Interviewer: An isoleucine on a helix sits at the heart of this site, beside a strand carrying a phenylalanine between aspartates. The target is a ubiquitin-like domain-containing protein from Clostridium, and the binder is a nanobody.

The target sequence is: MNKVNNIIVTVRIKDKNRQADFDLPLDESLENVMNIVYPSLLQVNSVEEEMLKNKQFYINGKGLDKASTLRDNAIWDGSILEIY

The starting nanobody is: QLQLQESGPGLVKPSETLSLTCTVSGGSIIVPGVYWGWIRQPPGKGLEWIGHIDYRGNTEYNPSLENRVTISVDTSKNQFSLKLSSVTAADTAVYYCARRILLTTGGLKVKSIYRGQGTLVTVSS

How do they meet?

Designer: All structures and binding effects here come from computation, not measurement. Numbering runs sequentially along each chain, with no antibody scheme. That isoleucine is target I36, and the binder's CDR3 loop lies against it. The loop also pairs with the target strand, its K111 and I113 making backbone hydrogen bonds to D23 and D21 respectively. Binder R100 and R115 form salt bridges with those aspartates, while the binder's framework residues I39 and L47 rest on target I8.

Interviewer: What happens with L108K/I113Y?

Designer: It is predicted to bind worse than the start. Binder L108 lies against target E28, N32, V33 and I36, and binder I113 against target I8, D21, F22 and D23. Charge or bulk may disturb that packing, but the variant has no reliable pose to show it.

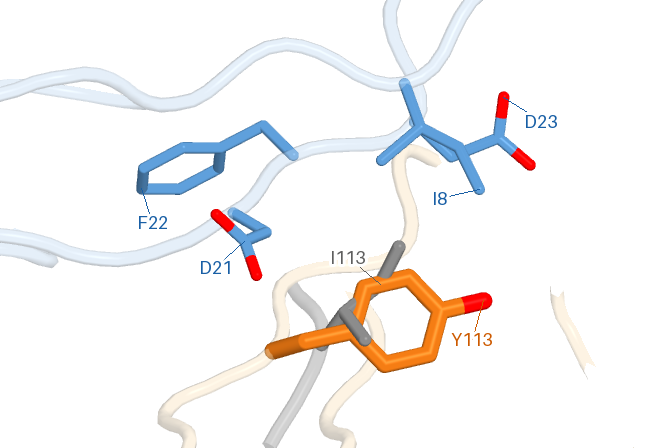
I113Y is shown with the old side chain gray, the new one orange, and target I8, D21, F22 and D23 blue. These views use one predicted model apiece and draw its polar contacts as dashes; the text follows the consensus of the predictions, so the two can differ.

Interviewer: And T104L/T105N?

Designer: Predicted binding is about the same, so the start remains the running best. Binder T104 only grazes target I36, while T105 rests against it. Where their replacements sit is uncertain.

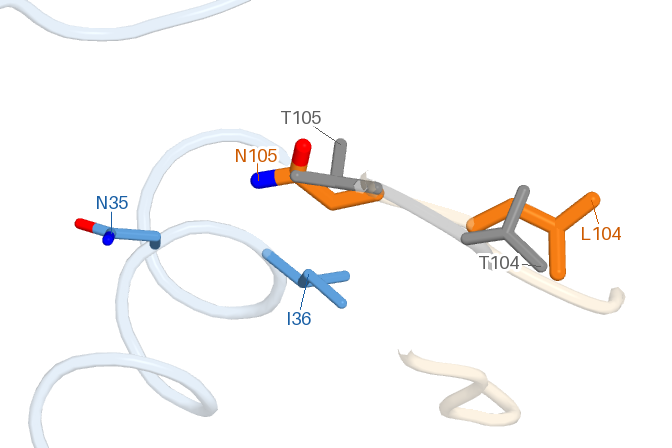
T104L/T105N is shown with target N35 and I36.

Interviewer: What about L108H/I113K?

Designer: The pair is predicted to destabilize the complex. Both mutations put polar groups where hydrocarbon meets the target, which may be the cost, though the new contacts are unclear and neither can be singled out.

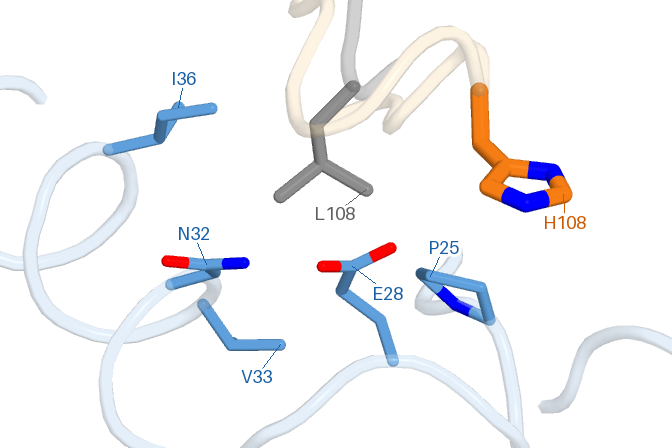
L108H appears beside target E28, N32, V33 and I36.

Interviewer: How does L103H/T104S fare?

Designer: It is predicted to bind worse. Binder L103 leans on target I36, which T104 just brushes. The more polar replacements may cover that isoleucine less well, but they cannot be placed with confidence.

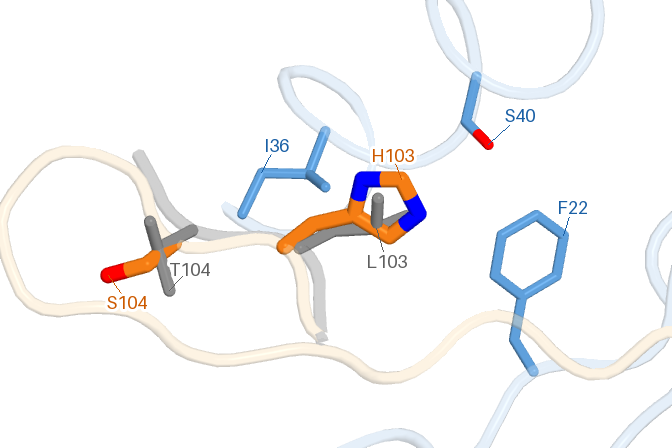
L103H/T104S is drawn with target F22, I36 and S40.

Interviewer: The next step is V110M/I113N.

Designer: Weaker binding is predicted. Binder V110 nestles among target F22, L24 and I36, between strand and helix. Methionine is longer, and asparagine removes the hydrophobic side chain of I113. Without a dependable pose, either could be responsible.

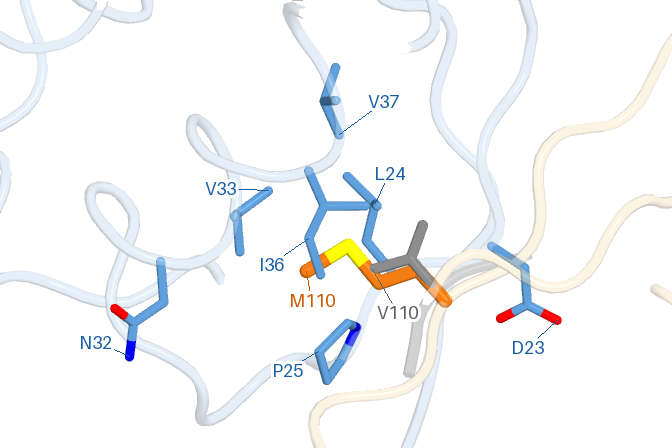
V110M is shown near target L24, P25, I36 and V37.

Interviewer: And V110N alone?

Designer: That mutation is predicted to destabilize the complex. Its geometry is uncertain, but an amide probably suits valine's oily surroundings poorly, since burying it means giving up hydrogen bonds to water.

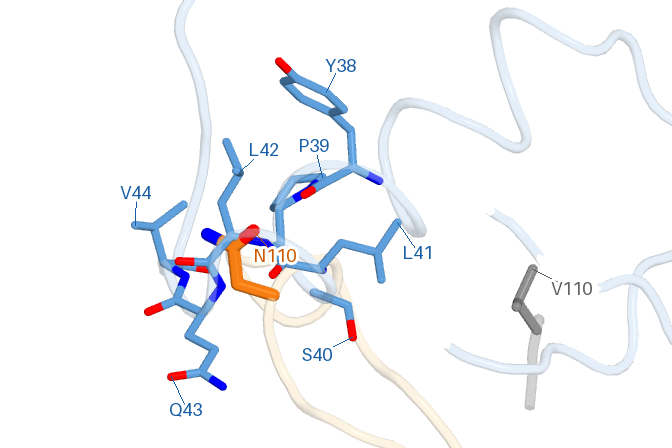
The V110N variant is laid onto the earlier design's pose, with target Y38 through V44 drawn.

Interviewer: What does R100N/V110K do?

Designer: It is predicted to bind worse. Asparagine cannot keep the salt bridge from binder R100 to target D23, and lysine brings charge to a hydrophobic position. Both are plausible costs, though no trustworthy structure emerges.

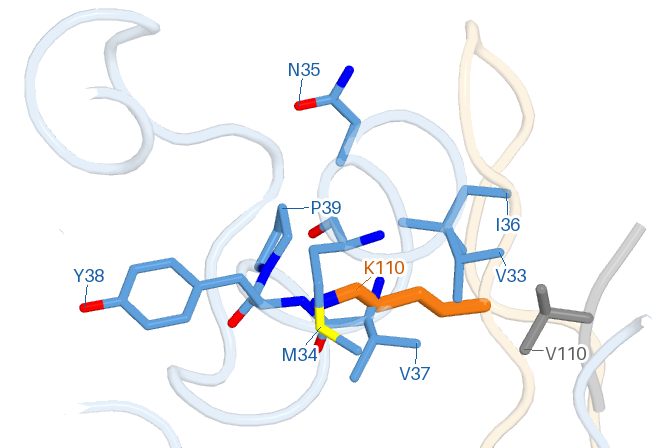
V110K is shown with the variant laid onto the earlier design's pose, alongside target V33 through P39.

Interviewer: And S112L/I113L?

Designer: The complex is predicted to be less stable. Binder S112 and I113 both touch target F22, so extra bulk at one or shifted branching at the other might spoil the fit. The new arrangement is unresolved.

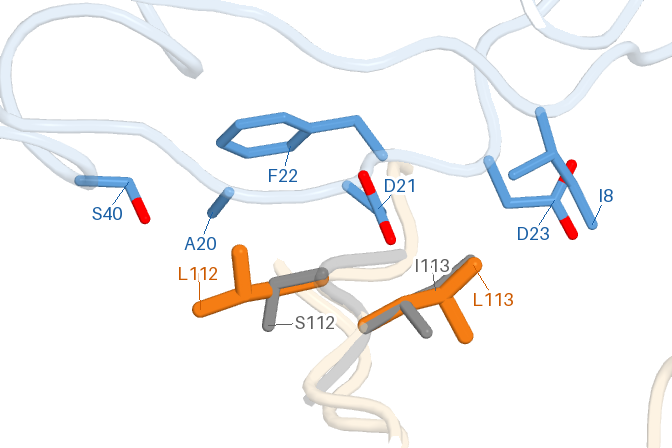
S112L/I113L appears with target I8, D21, F22, D23 and S40.

Interviewer: What about I113P?

Designer: Proline is predicted to bind worse. It lacks a backbone amide hydrogen and constrains the chain, so it may disrupt pairing with target D21, although no firm pose confirms this.

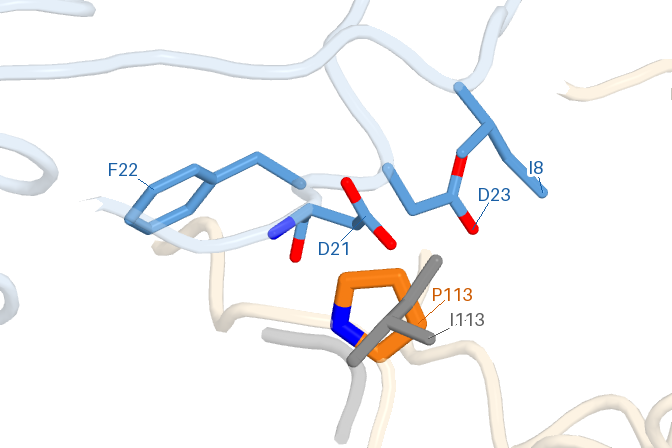
I113P is drawn with target I8, D21, F22 and D23.

Interviewer: And I113H?

Designer: This is also predicted to destabilize the complex, with its placement in doubt. Histidine can still make backbone hydrogen bonds, which suggests that isoleucine's side-chain fit against target I8 and F22 matters too.

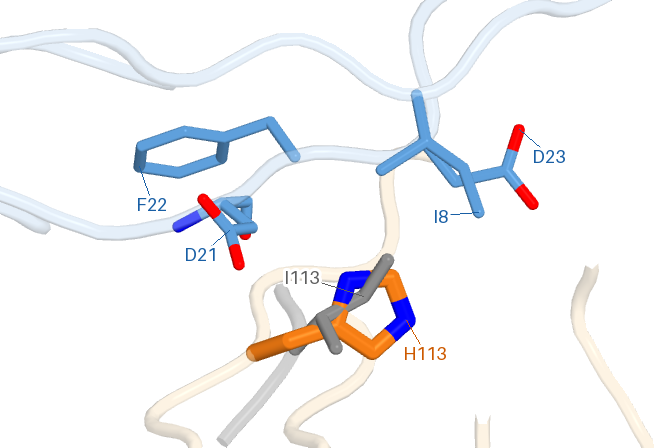
I113H is shown beside target I8, D21, F22 and D23.

Interviewer: How does T105K/K111L fare?

Designer: It is predicted to bind better and becomes the running best. Binder K105 keeps the contact with target I36 and reaches N35 as well. Binder L111 retains the backbone hydrogen bond to target D23 and now also lies against that residue. The added packing may help, but the two mutations cannot be credited separately.

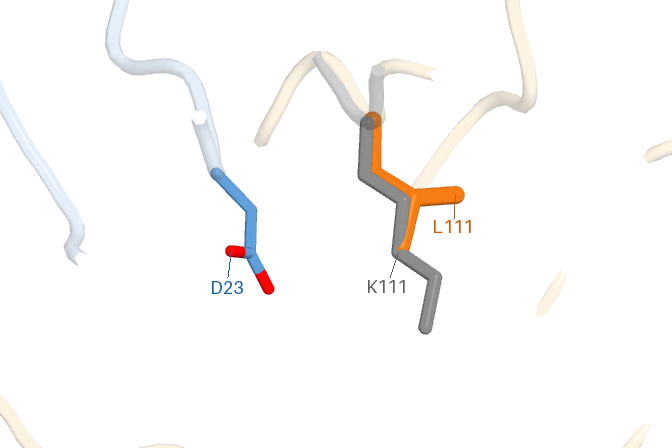
K111L appears with target D23.

Interviewer: From there, what does L103Y do?

Designer: It is predicted to bind worse than the running best. Tyrosine still touches target I36 and adds packing and a hydrogen bond with target S40, while binder K105 loses target N35. These contacts do not clearly explain the result, and a new hydrogen bond is no guarantee of a gain.

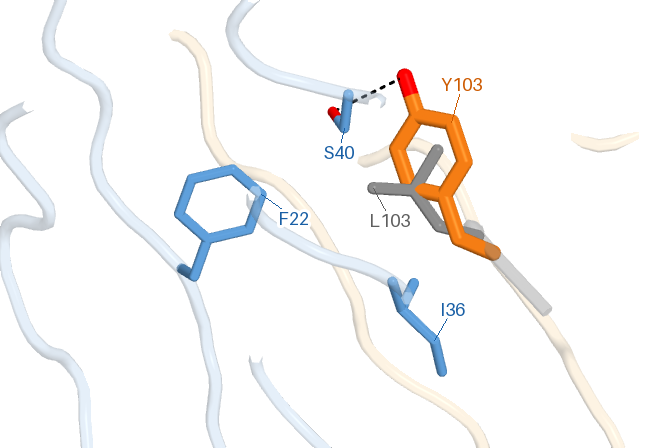
L103Y is shown with target F22, I36 and S40.

Interviewer: And I113E?

Designer: Glutamate is predicted to destabilize the complex. It keeps the backbone hydrogen bond and contact with target D21 but loses I8, F22 and D23. The likely cost is lost hydrophobic packing, perhaps compounded by negative charge beside the target's aspartates.

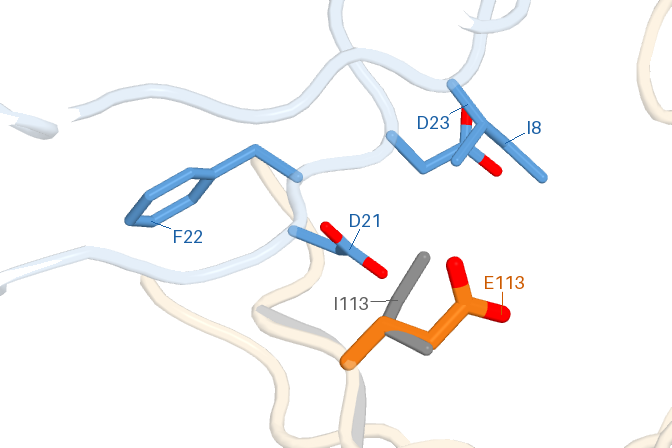
I113E is drawn beside target I8, D21, F22 and D23.

Interviewer: The next step is L108I.

Designer: It is predicted to stabilize the complex and is carried forward. In the model it builds on, binder L108 touches only target E28 and N32. Isoleucine keeps those and adds I36, perhaps because branching nearer the backbone suits this surface. Binder K105 loses target N35 here too, so that contact seems dispensable.

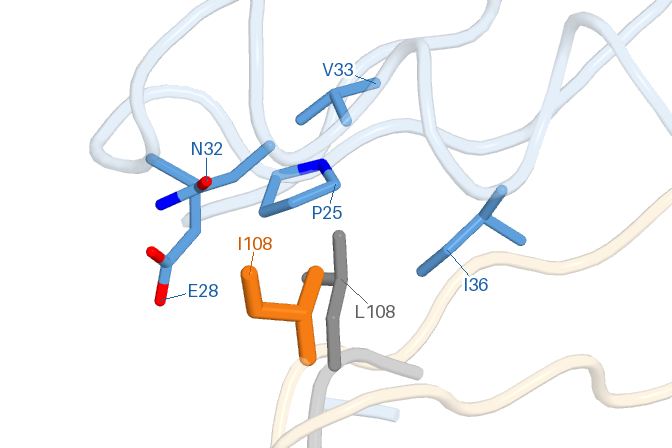
L108I appears with target E28, N32, V33 and I36.

Interviewer: What about L111Y?

Designer: Better binding is predicted, and tyrosine joins the running best. Like leucine, it lies against target D23 and keeps the backbone hydrogen bond. A ring may offer a broader surface, but the unchanged contacts do not explain the gain.

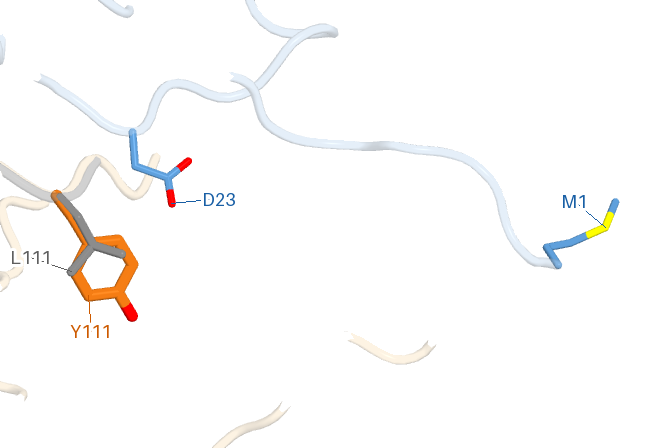
L111Y is shown with target M1 and D23.

Interviewer: And V110L?

Designer: Predicted binding is essentially unchanged, so valine stays. Leucine keeps target L24 and I36, gives up F22 and picks up P25 and V37. It looks like an even trade of hydrophobic contacts.

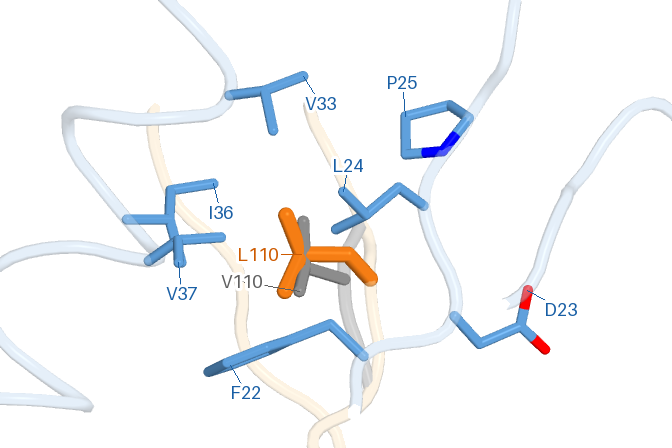
V110L is drawn among target F22, L24, P25, I36 and V37.

Interviewer: How does V110Y/I113E fare?

Designer: It is predicted to bind far worse, with no credible pose. Tyrosine may be too large for valine's place among target F22, L24 and I36. Glutamate is already unfavorable alone, though, so tyrosine's share is unknown.

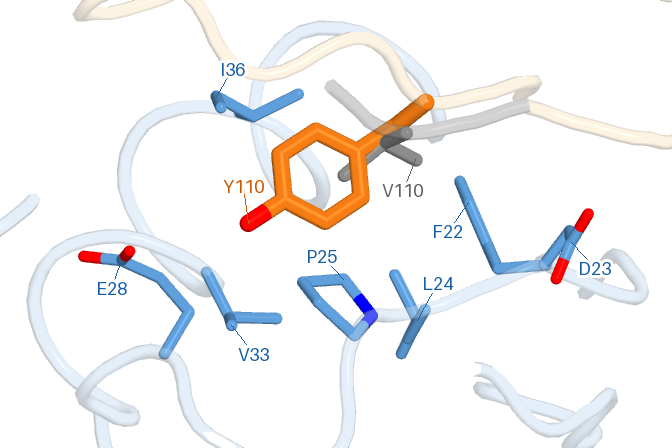
V110Y appears near target F22, L24, V33 and I36.

Interviewer: What does L103D do?

Designer: It is predicted to destabilize the complex greatly. Aspartate touches target I36 just as leucine does, so the cause is probably chemical: a carboxylate sheds water against a hydrocarbon that offers nothing in return.

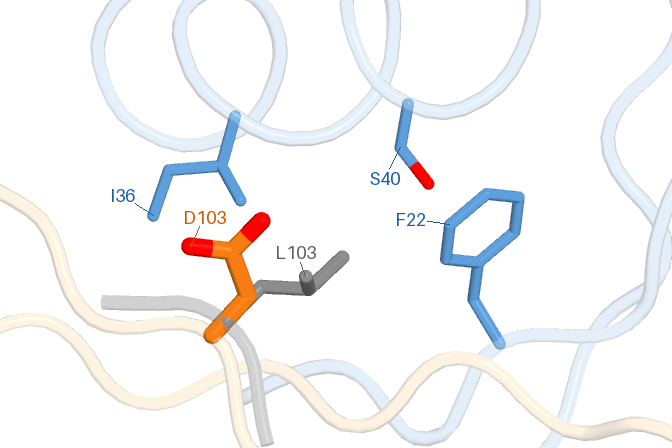
L103D is shown beside target F22, I36 and S40.

Interviewer: Which design is best overall?

Designer: The one carrying T105K/L108I/K111Y. It is predicted to bind far better than the start, and its interface is modelled with confidence.

Its sequence is: QLQLQESGPGLVKPSETLSLTCTVSGGSIIVPGVYWGWIRQPPGKGLEWIGHIDYRGNTEYNPSLENRVTISVDTSKNQFSLKLSSVTAADTAVYYCARRILLTKGGIKVYSIYRGQGTLVTVSS

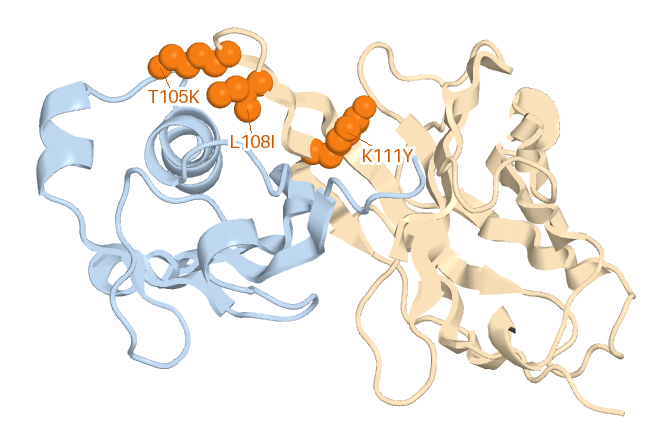
The final complex is shown with the target pale blue, the binder pale orange, and side chains that differ from the start as orange spheres.

Interviewer: So what does this target want from a binder?

Designer: The predictions favor a CDR3 that pairs its backbone with target D21 and D23 while covering I8, F22, L24 and I36 with well-fitted hydrophobic side chains. On the binder, that means leucine at 103, isoleucine at 108 and 113, valine or leucine at 110, and tyrosine at 111. Positions 104 and 105 seem more tolerant. The best design also keeps the R100 and R115 salt bridges and the packing from I39, L47 and S112, though no step isolates their value.

The predictions disfavor polar or charged replacements at binder 110 and 113, proline at 113, and tyrosine or especially aspartate at 103.